# Substitutions at the interface of a nanobody with HisH

The surface this nanobody (VHH) covers combines a partly hydrophobic helix face with neighboring loops that offer exposed backbone and polar side chains. It belongs to bacterial HisH, the glutaminase subunit of imidazole glycerol phosphate synthase. Every structure and outcome here is computed, and none rests on a binding measurement.

Target sequence: MITIVDYGTSNLGSMQNMLKKIGASSRLASTSGELRDADKIILPGVGSFDAGMKRLNESGMVPILTEKALVQKVPVLGVCLGMQLMTRGSEEGTLNGLGWLNAVAKRFDQRDDPDLKVPHMGWNEVFVRKDDVFASALPTSARFYFAHSYHVVCDSQDDVLLEARYGKAAITASIAAGNVIAAQFHPEKSHKFGMWFLKRFVERR

Starting nanobody: QLQLVESGGGLVQAGGSMRLSCAASRNINAFLIGWHRQAPGKQRELVAKILVDKAEYADSVKGRFTISRDNTKNTVYLQMNSLKVEDTAVYYCAAYNYITEKTYWGQGTQVTVSS

Predicted starting complex, target first:
């Protein structure tokens, strides 16, 4: 059973539909009580960093989510905004993030790349950056759908699972840090490659 | 790297109160933060710890000490009430990162309780 955190900021139907297509059951959780027995969690999201953090803080779910992710070490997947909320914070906003990832979200630097479009929007290929079982069977020329104006920069490259090339630089497409997986892209909009990624997460113990 | 700086220690009479502060150099929201103390000739012992909003205390300080945090200032506090001579020690702030499994320590602040 996959538990999807519902804090009021995203369309969760596409995520649930793709999980169903790969044979996984899912439920929504919007209160701490609904998270009590969660053993595999997706933190989704779209929108601004501060709006997401404000809603998440006001939901009362942050203490139980933190216990699940850090103490119980259940598998957790952050998607798009969810990935950024898992960092220490973002240049997009002023609120502290969850701090589960040793990373920050930063603006794209357009000074040395005037052709760089912001937001990063559309399909882009990803490349494996570390030898991790999660990514060991990445399909040839795997592409995912991106839609974001800020990108996550890890303190250590050891946390970076997947990279994408955007402009003159490589950007973090996915993070794997123990039981915490994160994706800047939208697996629920990424067709067969999104299904591959979600299936890897569903099969993770 | 994470740096921790304790402050607020000093001399206080038995029965008095004191508040210790631990200022962190960056966001510590996902750290397990603890206050430890070490009396002369004794081993360092855990006094209180907090993860997000869940606090736990050593039996010797329950009801007298309160750990709290201010997320906007990256600071954790130890409010110490009804102080006893036995509370005299160097108090250390510690932060444990569950993901990296690293523990960071401050340099400590002296608390002396006189009768």
């Amino acid at each position: 059973m996959i538990t999807i955190v519902d804090y009021g900021t995203s369309n969760l139907g596409s995520m649930q539909n793709m999980l169903k297509k790969i044979g996984a059951s899912s439920r929504l959780a919007s209160t701490s009580g609904e998270l009590r027995d969660a053993d595999k969690i997706i933190l989704p999201g779209v929108g601004s960093f501060d709006a997401g953090m404000k809603r998440l803080n006001e939901s009362g779910m942050v203490p139980i989510l933190t216990e699940k992710a850090l103490v119980q070490k259940v598998p957790v997947l952050g998607v798009c905004l969810g990935m950024q909320l898992m960092t220490r914070g973002s240049e997009e906003g002023t609120l502290n993030g969850l701090g589960w990832l040793n990373a920050v979200a930063k603006r794209f630097d357009q000074r040395d790349d005037p052709d760089l479009k912001v937001p990063h929007m559309g399909w882009n290929e990803v490349f494996v950056r570390k030898d991790d079982v999660f990514a060991s069977a990445l399909p040839t020329s795997a592409r995912f759908y991106f839609a974001h104006s800020y990108h996550v920069v890890c303190d250590s490259q050891d946390d970076v699972l997947l990279e994408a090339r955007y402009g003159k630089a490589a950007i973090t497409a996915s993070i794997a840090a123990g039981n915490v997986i994160a994706a800047q892209f939208h697996p629920e909009k990424s067709h067969k490659f999104g299904m591959w990624f979600l299936k890897r997460f569903v099969e993770r113990r | 790297q994470l740096q921790l700086v304790e402050s607020g220690g000093g001399l206080v009479q038995a029965g008095g109160s004191m508040r210790l502060s631990c200022a962190a150099s960056r966001n510590i929201n996902a750290f397990l933060i603890g206050w430890h103390r070490q009396a002369p000739g004794k081993q360092r012992e855990l006094v209180a710890k907090i993860l997000v909003d869940k606090a736990e205390y050593a039996d010797s300080v329950k009801g007298r000490f309160t750990i709290s945090r201010d997320n906007t200032k990256n600071t954790v506090y130890l409010q110490m009430n009804s102080l006893k001579v036995e509370d005299t020690a160097v108090y250390y702030c510690a932060a444990y990162n569950y993901i990296t499994e690293k523990t960071y320590w401050g340099q400590g602040t002296q608390v002396t309780v006189s009768s």

Each variant is made from the current lead, initially the starting nanobody, and compared with it. All substitutions are in the binder.

## 1. p.Ala30Gly

With p.Ala30Gly in CDR1, predicted binding is improved. Binder Ala30 rests against target Gly99 and Trp100, whereas glycine makes a backbone-to-backbone hydrogen bond with target Leu98. Removing the methyl group probably lets the main chains approach closely enough to pair. This variant becomes the current lead.

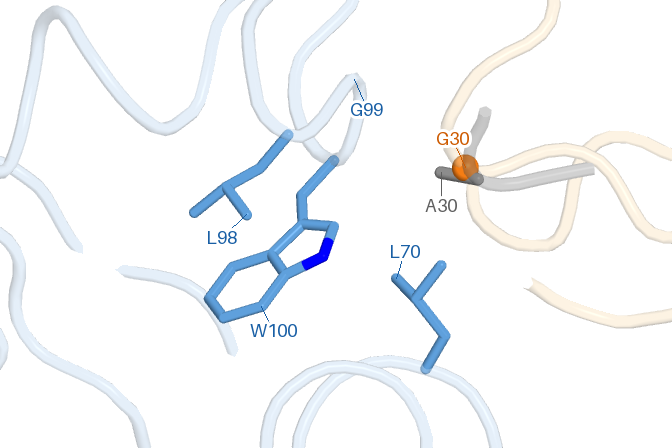
The p.Ala30Gly site with target Leu70, Leu98, Gly99 and Trp100, showing the old side chain in gray, the new residue in orange and the target in blue. Here and below, any dashes link polar atoms that lie close in one sampled model; some don't hold up in repeat predictions, and the text doesn't count them.

## 2. p.Val52Trp

The p.Val52Trp variant is predicted to bind much more weakly. In CDR2, Val52 sits against Pro63 and Thr66 of the target helix. Tryptophan leaves the nanobody without a reliable placement, plausibly because an indole is too bulky for a spot that suits valine. Val52 stays.

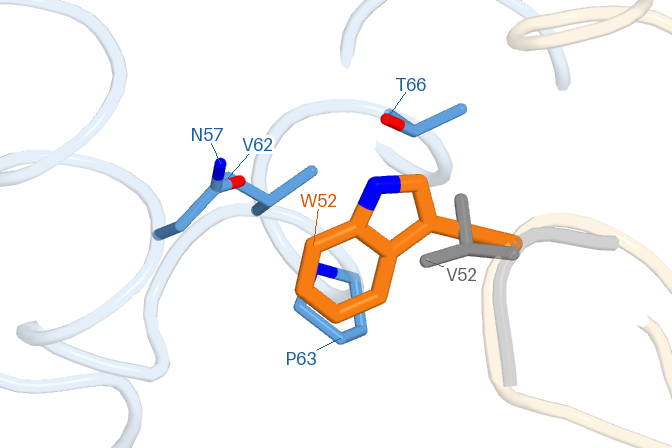
Here p.Val52Trp is laid onto the earlier pose, beside target Asn57, Val62, Pro63 and Thr66.

## 3. p.Asn97Leu

Introducing p.Asn97Leu in CDR3 greatly reduces predicted binding. Binder Asn97 hydrogen-bonds to target Asn102, and the leucine variant has no dependable modelled complex. Leucine is similar in size but has no polar group, so the missing amide is a likely cause. The current lead stands.

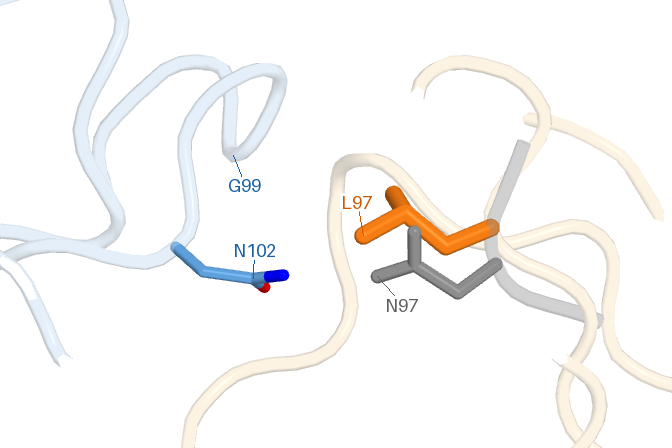
A close-up of p.Asn97Leu with target Asn102.

## 4. p.Asn27Glu

For p.Asn27Glu, predicted binding is sharply reduced. Asn27 in CDR1 hydrogen-bonds to the backbone of target Arg88 and nestles against target Arg88 and Asn96. With glutamate, the docking is uncertain. A nearby arginine might seem to invite an acid, but glutamate is longer and cannot donate a hydrogen bond, which may matter more here. Asn27 is kept.

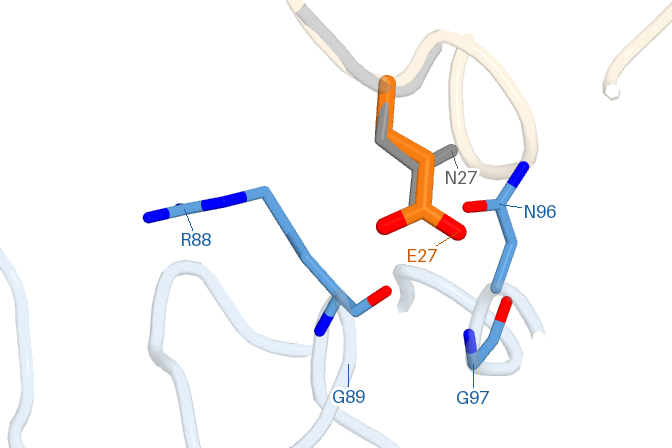
The p.Asn27Glu variant on the earlier pose, with target Arg88, Gly89, Asn96 and Gly97.

## 5. p.Asn97Met/p.Tyr98Ile

The CDR3 pair p.Asn97Met/p.Tyr98Ile reduces predicted binding. It removes both the amide that bonds to target Asn102 and the aromatic ring that lies on target Leu70 and Val71. The new side chains cannot be placed with confidence, and the loss cannot be divided between them. Neither is carried forward.

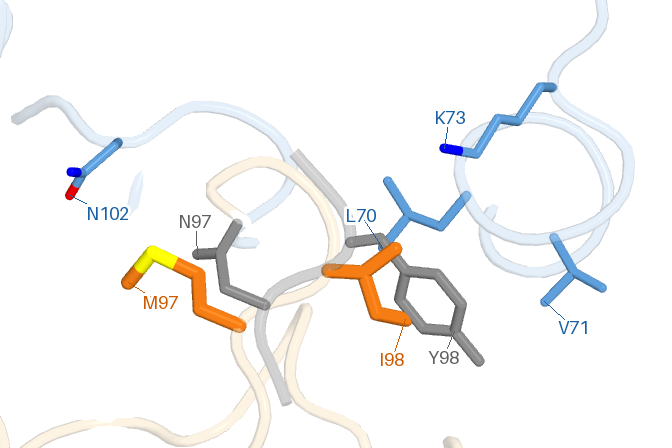
The p.Asn97Met/p.Tyr98Ile pair with target Leu70, Val71, Lys73 and Asn102.

## 6. p.Asn27Tyr/p.Val52Ser

A nanobody carrying p.Asn27Tyr/p.Val52Ser is predicted to bind far more weakly. Tyrosine puts a large ring where binder Asn27 meets the backbone of target Arg88, while serine offers less nonpolar surface to target Pro63 and Thr66. Either could explain why no clear binding mode emerges, and the current lead remains.

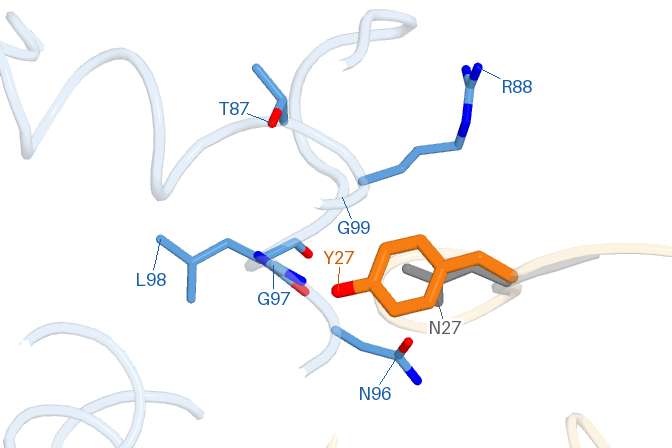
The p.Asn27Tyr substitution overlaid on the earlier pose, with target Thr87, Arg88 and Asn96 to Gly99.

## 7. p.Arg26Ser/p.Tyr98Leu

After p.Arg26Ser/p.Tyr98Leu, predicted binding is essentially unchanged. Arg26 in CDR1 leans on target Arg88, bringing like charges together, and serine replaces that contact with a hydrogen bond. In CDR3, leucine trades the tyrosine's contacts with target Leu70 and Val71 for a backbone hydrogen bond to target Lys73.

The nanobody also shifts. Its Gln1 now touches target Asp155 and bonds to that residue's backbone, and its Asn27 bonds to the backbone of target Gly97. Meanwhile binder Leu51 and Val52 lose their hold on the helix. Gains and losses appear to cancel, so the current lead is retained.

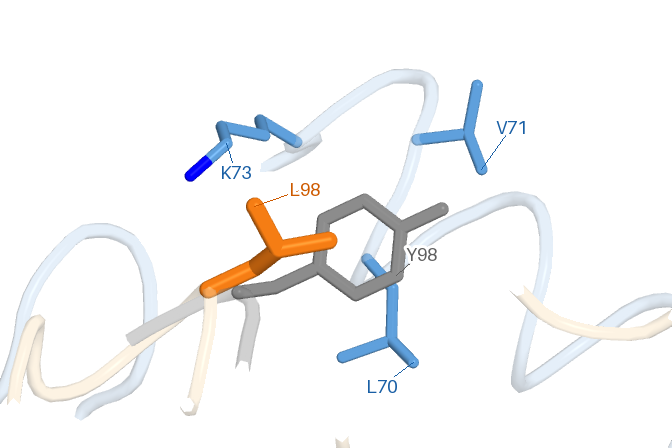
A view of p.Tyr98Leu with target Leu70, Val71 and Lys73.

## 8. p.Asn29Asp

The p.Asn29Asp substitution strongly reduces predicted binding. Asn29 in CDR1 hydrogen-bonds to the backbone of target Gly97, and aspartate yields no trustworthy arrangement. The shape hardly changes, so the likely problem is chemical: a hydrogen-bond donor gives way to a negative charge, a poor partner for a backbone carbonyl. Asn29 stays.

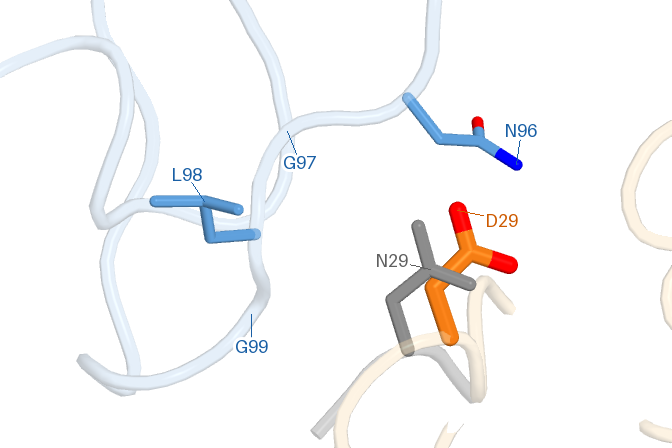
The p.Asn29Asp variant superimposed on the earlier pose, with target Asn96, Gly97, Leu98 and Gly99.

## 9. p.Val52Gln

With p.Val52Gln, the nanobody is predicted to bind much more weakly. Valine's fit against target Pro63 and Thr66 gives way to an unresolved interface. Together with the tryptophan and serine variants, this suggests that the patch prefers a compact, nonpolar side chain. Glutamine is not kept.

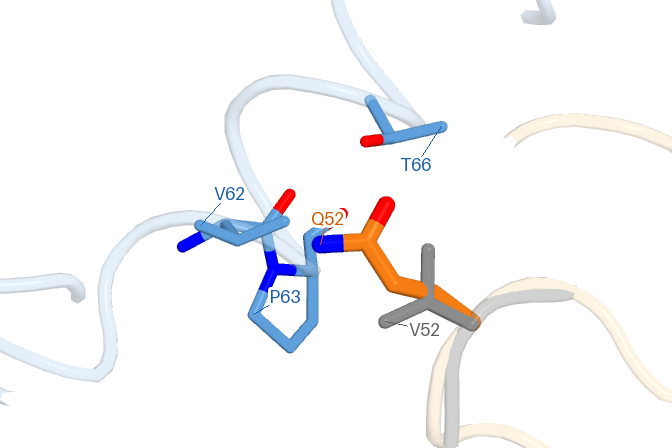
Target Val62, Pro63 and Thr66 around p.Val52Gln, laid onto the earlier pose.

## 10. p.Arg26Thr/p.Asn27Tyr

Predicted binding of p.Arg26Thr/p.Asn27Tyr is greatly reduced. Both original CDR1 residues touch target Arg88, with Asn27 also bonding to its backbone, and the variant finds no convincing orientation. Tyrosine is the likelier culprit, since it also appears in variant 6 and variant 7 tolerates losing Arg26, but neither substitution is isolated. Both are set aside.

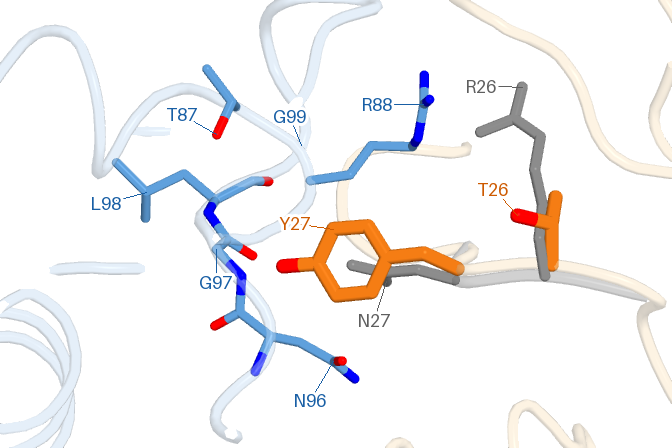
The p.Arg26Thr/p.Asn27Tyr pair on the earlier pose, with target Thr87, Arg88 and Asn96 to Gly99.

## 11. p.Asn97Thr

The p.Asn97Thr variant is predicted to bind far more weakly. Its placement is too uncertain to show any replacement for the bond from binder Asn97 to target Asn102. Threonine is polar but shorter and branched, so this position seems to need the amide's reach and geometry as well as its polarity. The current lead stands.

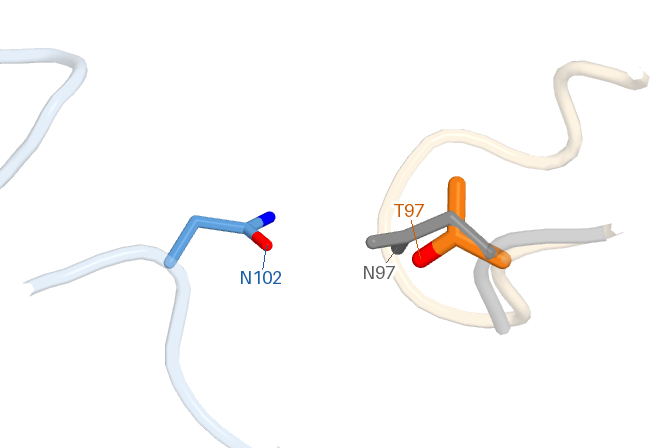
Target Asn102 beside p.Asn97Thr.

## 12. p.Thr100Asn

With p.Thr100Asn in CDR3, predicted binding is greatly improved. Threonine and asparagine both only graze target Asn102, but the adjacent binder Ile99 gains a hydrophobic contact with target Ala177. Asparagine may let the loop settle differently, although the contacts do not fully explain so large an effect. This variant, which also carries Gly30, becomes the current lead.

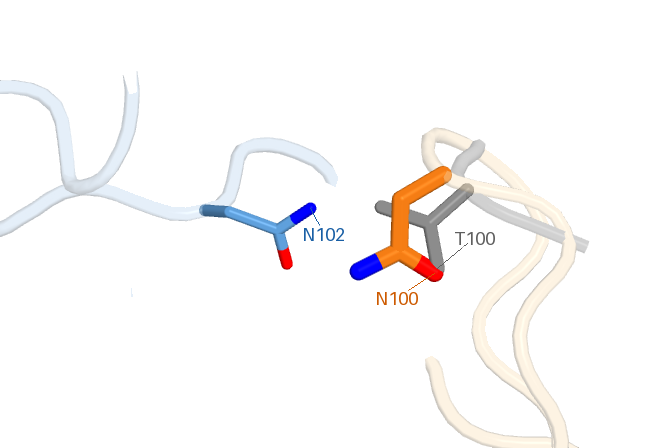
A close-up of p.Thr100Asn with target Asn102.

## 13. p.Phe31Tyr/p.Ile33Val

The CDR1 variant p.Phe31Tyr/p.Ile33Val is predicted to bind more tightly. Binder Phe31 has no persistent target contact, whereas tyrosine brushes target Asn102. Neither isoleucine nor valine at binder position 33 engages the target consistently.

Elsewhere, hydrogen bonds appear from binder Asn27 to the backbone of target Gly97, and from framework Asn74 to target Asn96. That suggests a subtle reseating of CDR1, though this comparison cannot assign it to either substitution. Both join the current lead.

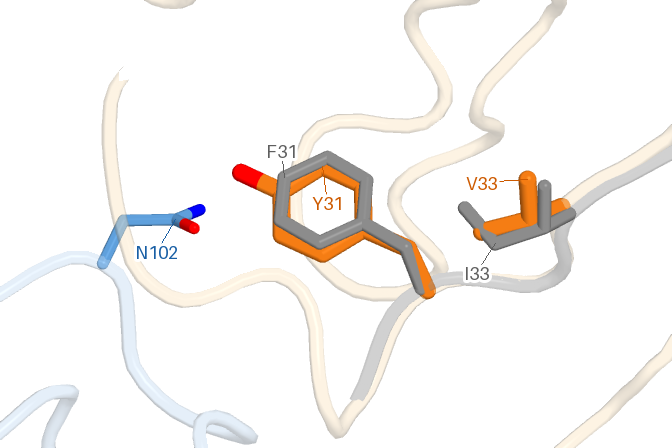
The p.Phe31Tyr/p.Ile33Val pair with target Asn102.

## 14. p.Asn27Trp

For p.Asn27Trp, predicted binding is severely reduced. The indole lies against target Arg88 and Val104, but the asparagine's bonds to the backbone of target Arg88 and Gly97 are gone.

Binder Asn29 picks up a bond to the target Arg88 backbone. However, binder Gly30 loses its pairing with target Leu98, and binder Arg26 and Asp53 lose their packing with target Arg88 and Pro63, respectively. The large ring probably wedges the loop away from the surface. Asn27 is retained.

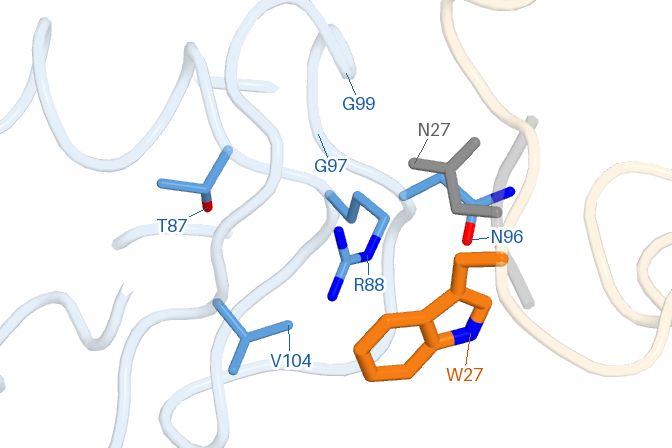
The p.Asn27Trp site with target Thr87, Arg88, Asn96, Gly97, Gly99 and Val104.

## 15. p.Asp53Met/p.Tyr98Ile

Combining p.Asp53Met/p.Tyr98Ile greatly reduces predicted binding. Asp53 in CDR2 touches target Pro63, while binder Tyr98 covers target Leu70 and Val71 farther along the helix. With both replaced, the complex is poorly defined. Isoleucine also features in variant 5, but again its own effect cannot be separated. The current lead remains.

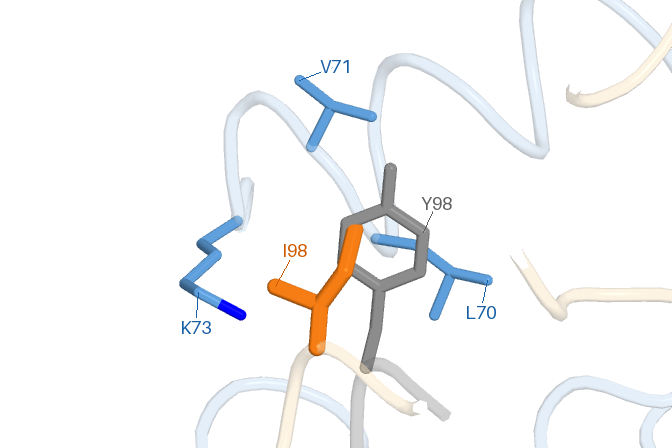
The p.Tyr98Ile substitution on the earlier pose, with target Leu70, Val71 and Lys73.

## 16. p.Tyr31Phe

The reversion p.Tyr31Phe reduces predicted binding. The light touch on target Asn102 disappears, as does the salt bridge from binder Arg26 to target Asp155. So do the hydrogen bonds from binder Asn27 to target Gly97 and from binder Asn74 to target Asn96. Because binder Val33 is still present, this isolates a contribution from the tyrosine hydroxyl, probably through loop positioning. Tyr31 stays.

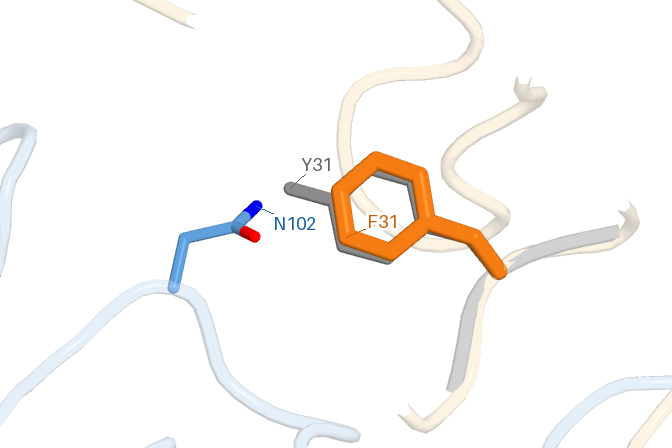
A view of p.Tyr31Phe with target Asn102.

## 17. p.Asp53Leu

With p.Asp53Leu, the nanobody is predicted to bind much more weakly. Binder Asp53 rests on target Pro63, and the leucine variant cannot be docked reliably. That contact alone does not explain the loss, since leucine can also sit against proline. Aspartate may instead support the CDR2 turn or suit its solvent exposure, and it is kept.

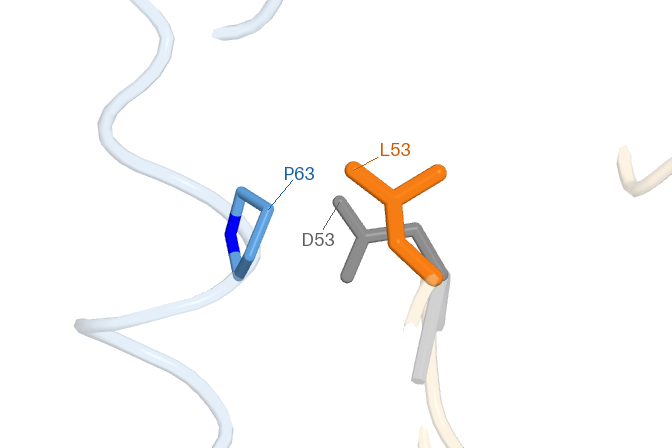
The p.Asp53Leu variant overlaid on the earlier pose, with target Pro63.

## The best design and what HisH wants

Variant 13 is the best overall. It carries p.Ala30Gly/p.Phe31Tyr/p.Ile33Val/p.Thr100Asn, has a confidently modelled interface and is predicted to bind far more tightly than the start.

Final nanobody: QLQLVESGGGLVQAGGSMRLSCAASRNINGYLVGWHRQAPGKQRELVAKILVDKAEYADSVKGRFTISRDNTKNTVYLQMNSLKVEDTAVYYCAAYNYINEKTYWGQGTQVTVSS

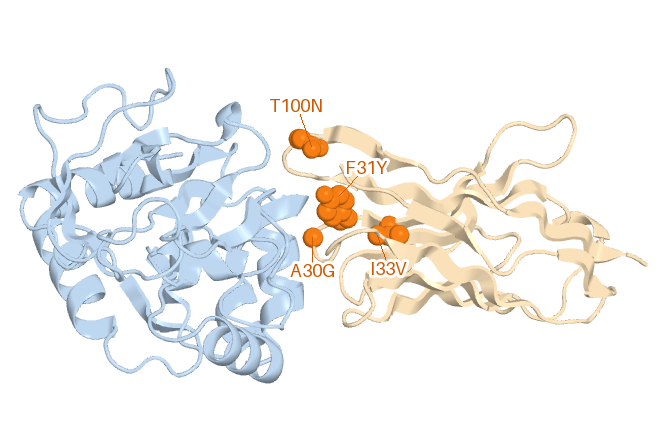
The final complex, with HisH in pale blue, the nanobody in pale orange and side chains that differ from the start as orange spheres.

Against the target loops, the predictions favor a close-fitting CDR1 that bonds to exposed backbone. Binder Asn27 and Asn29 supply small, neutral amides for target Arg88 and Gly97, and binder Gly30 pairs with target Leu98. Framework Asn71 and Asn74 add hydrogen bonds to target Asn96. Near target Asn102, the preferred binder residues are Asn97 for a direct bond, and Tyr31 and Asn100, whose benefits seem largely indirect.

Along the helix, the predictions favor nonpolar contact of the right size. Binder Leu51, the compact Val52 and Asp53 cover target Pro63 and Thr66, while binder Tyr98 and Ile99 cover target Leu70, Val71 and the nearby Ala177. Binder positions 26 and 98 show some latitude, at least as a serine and leucine pair.

In the binder, the predictions argue against aromatic bulk at position 27, acids at 27 or 29, large or polar side chains at 52, a hydrophobic replacement for Asp53, and loss of the amide at 97.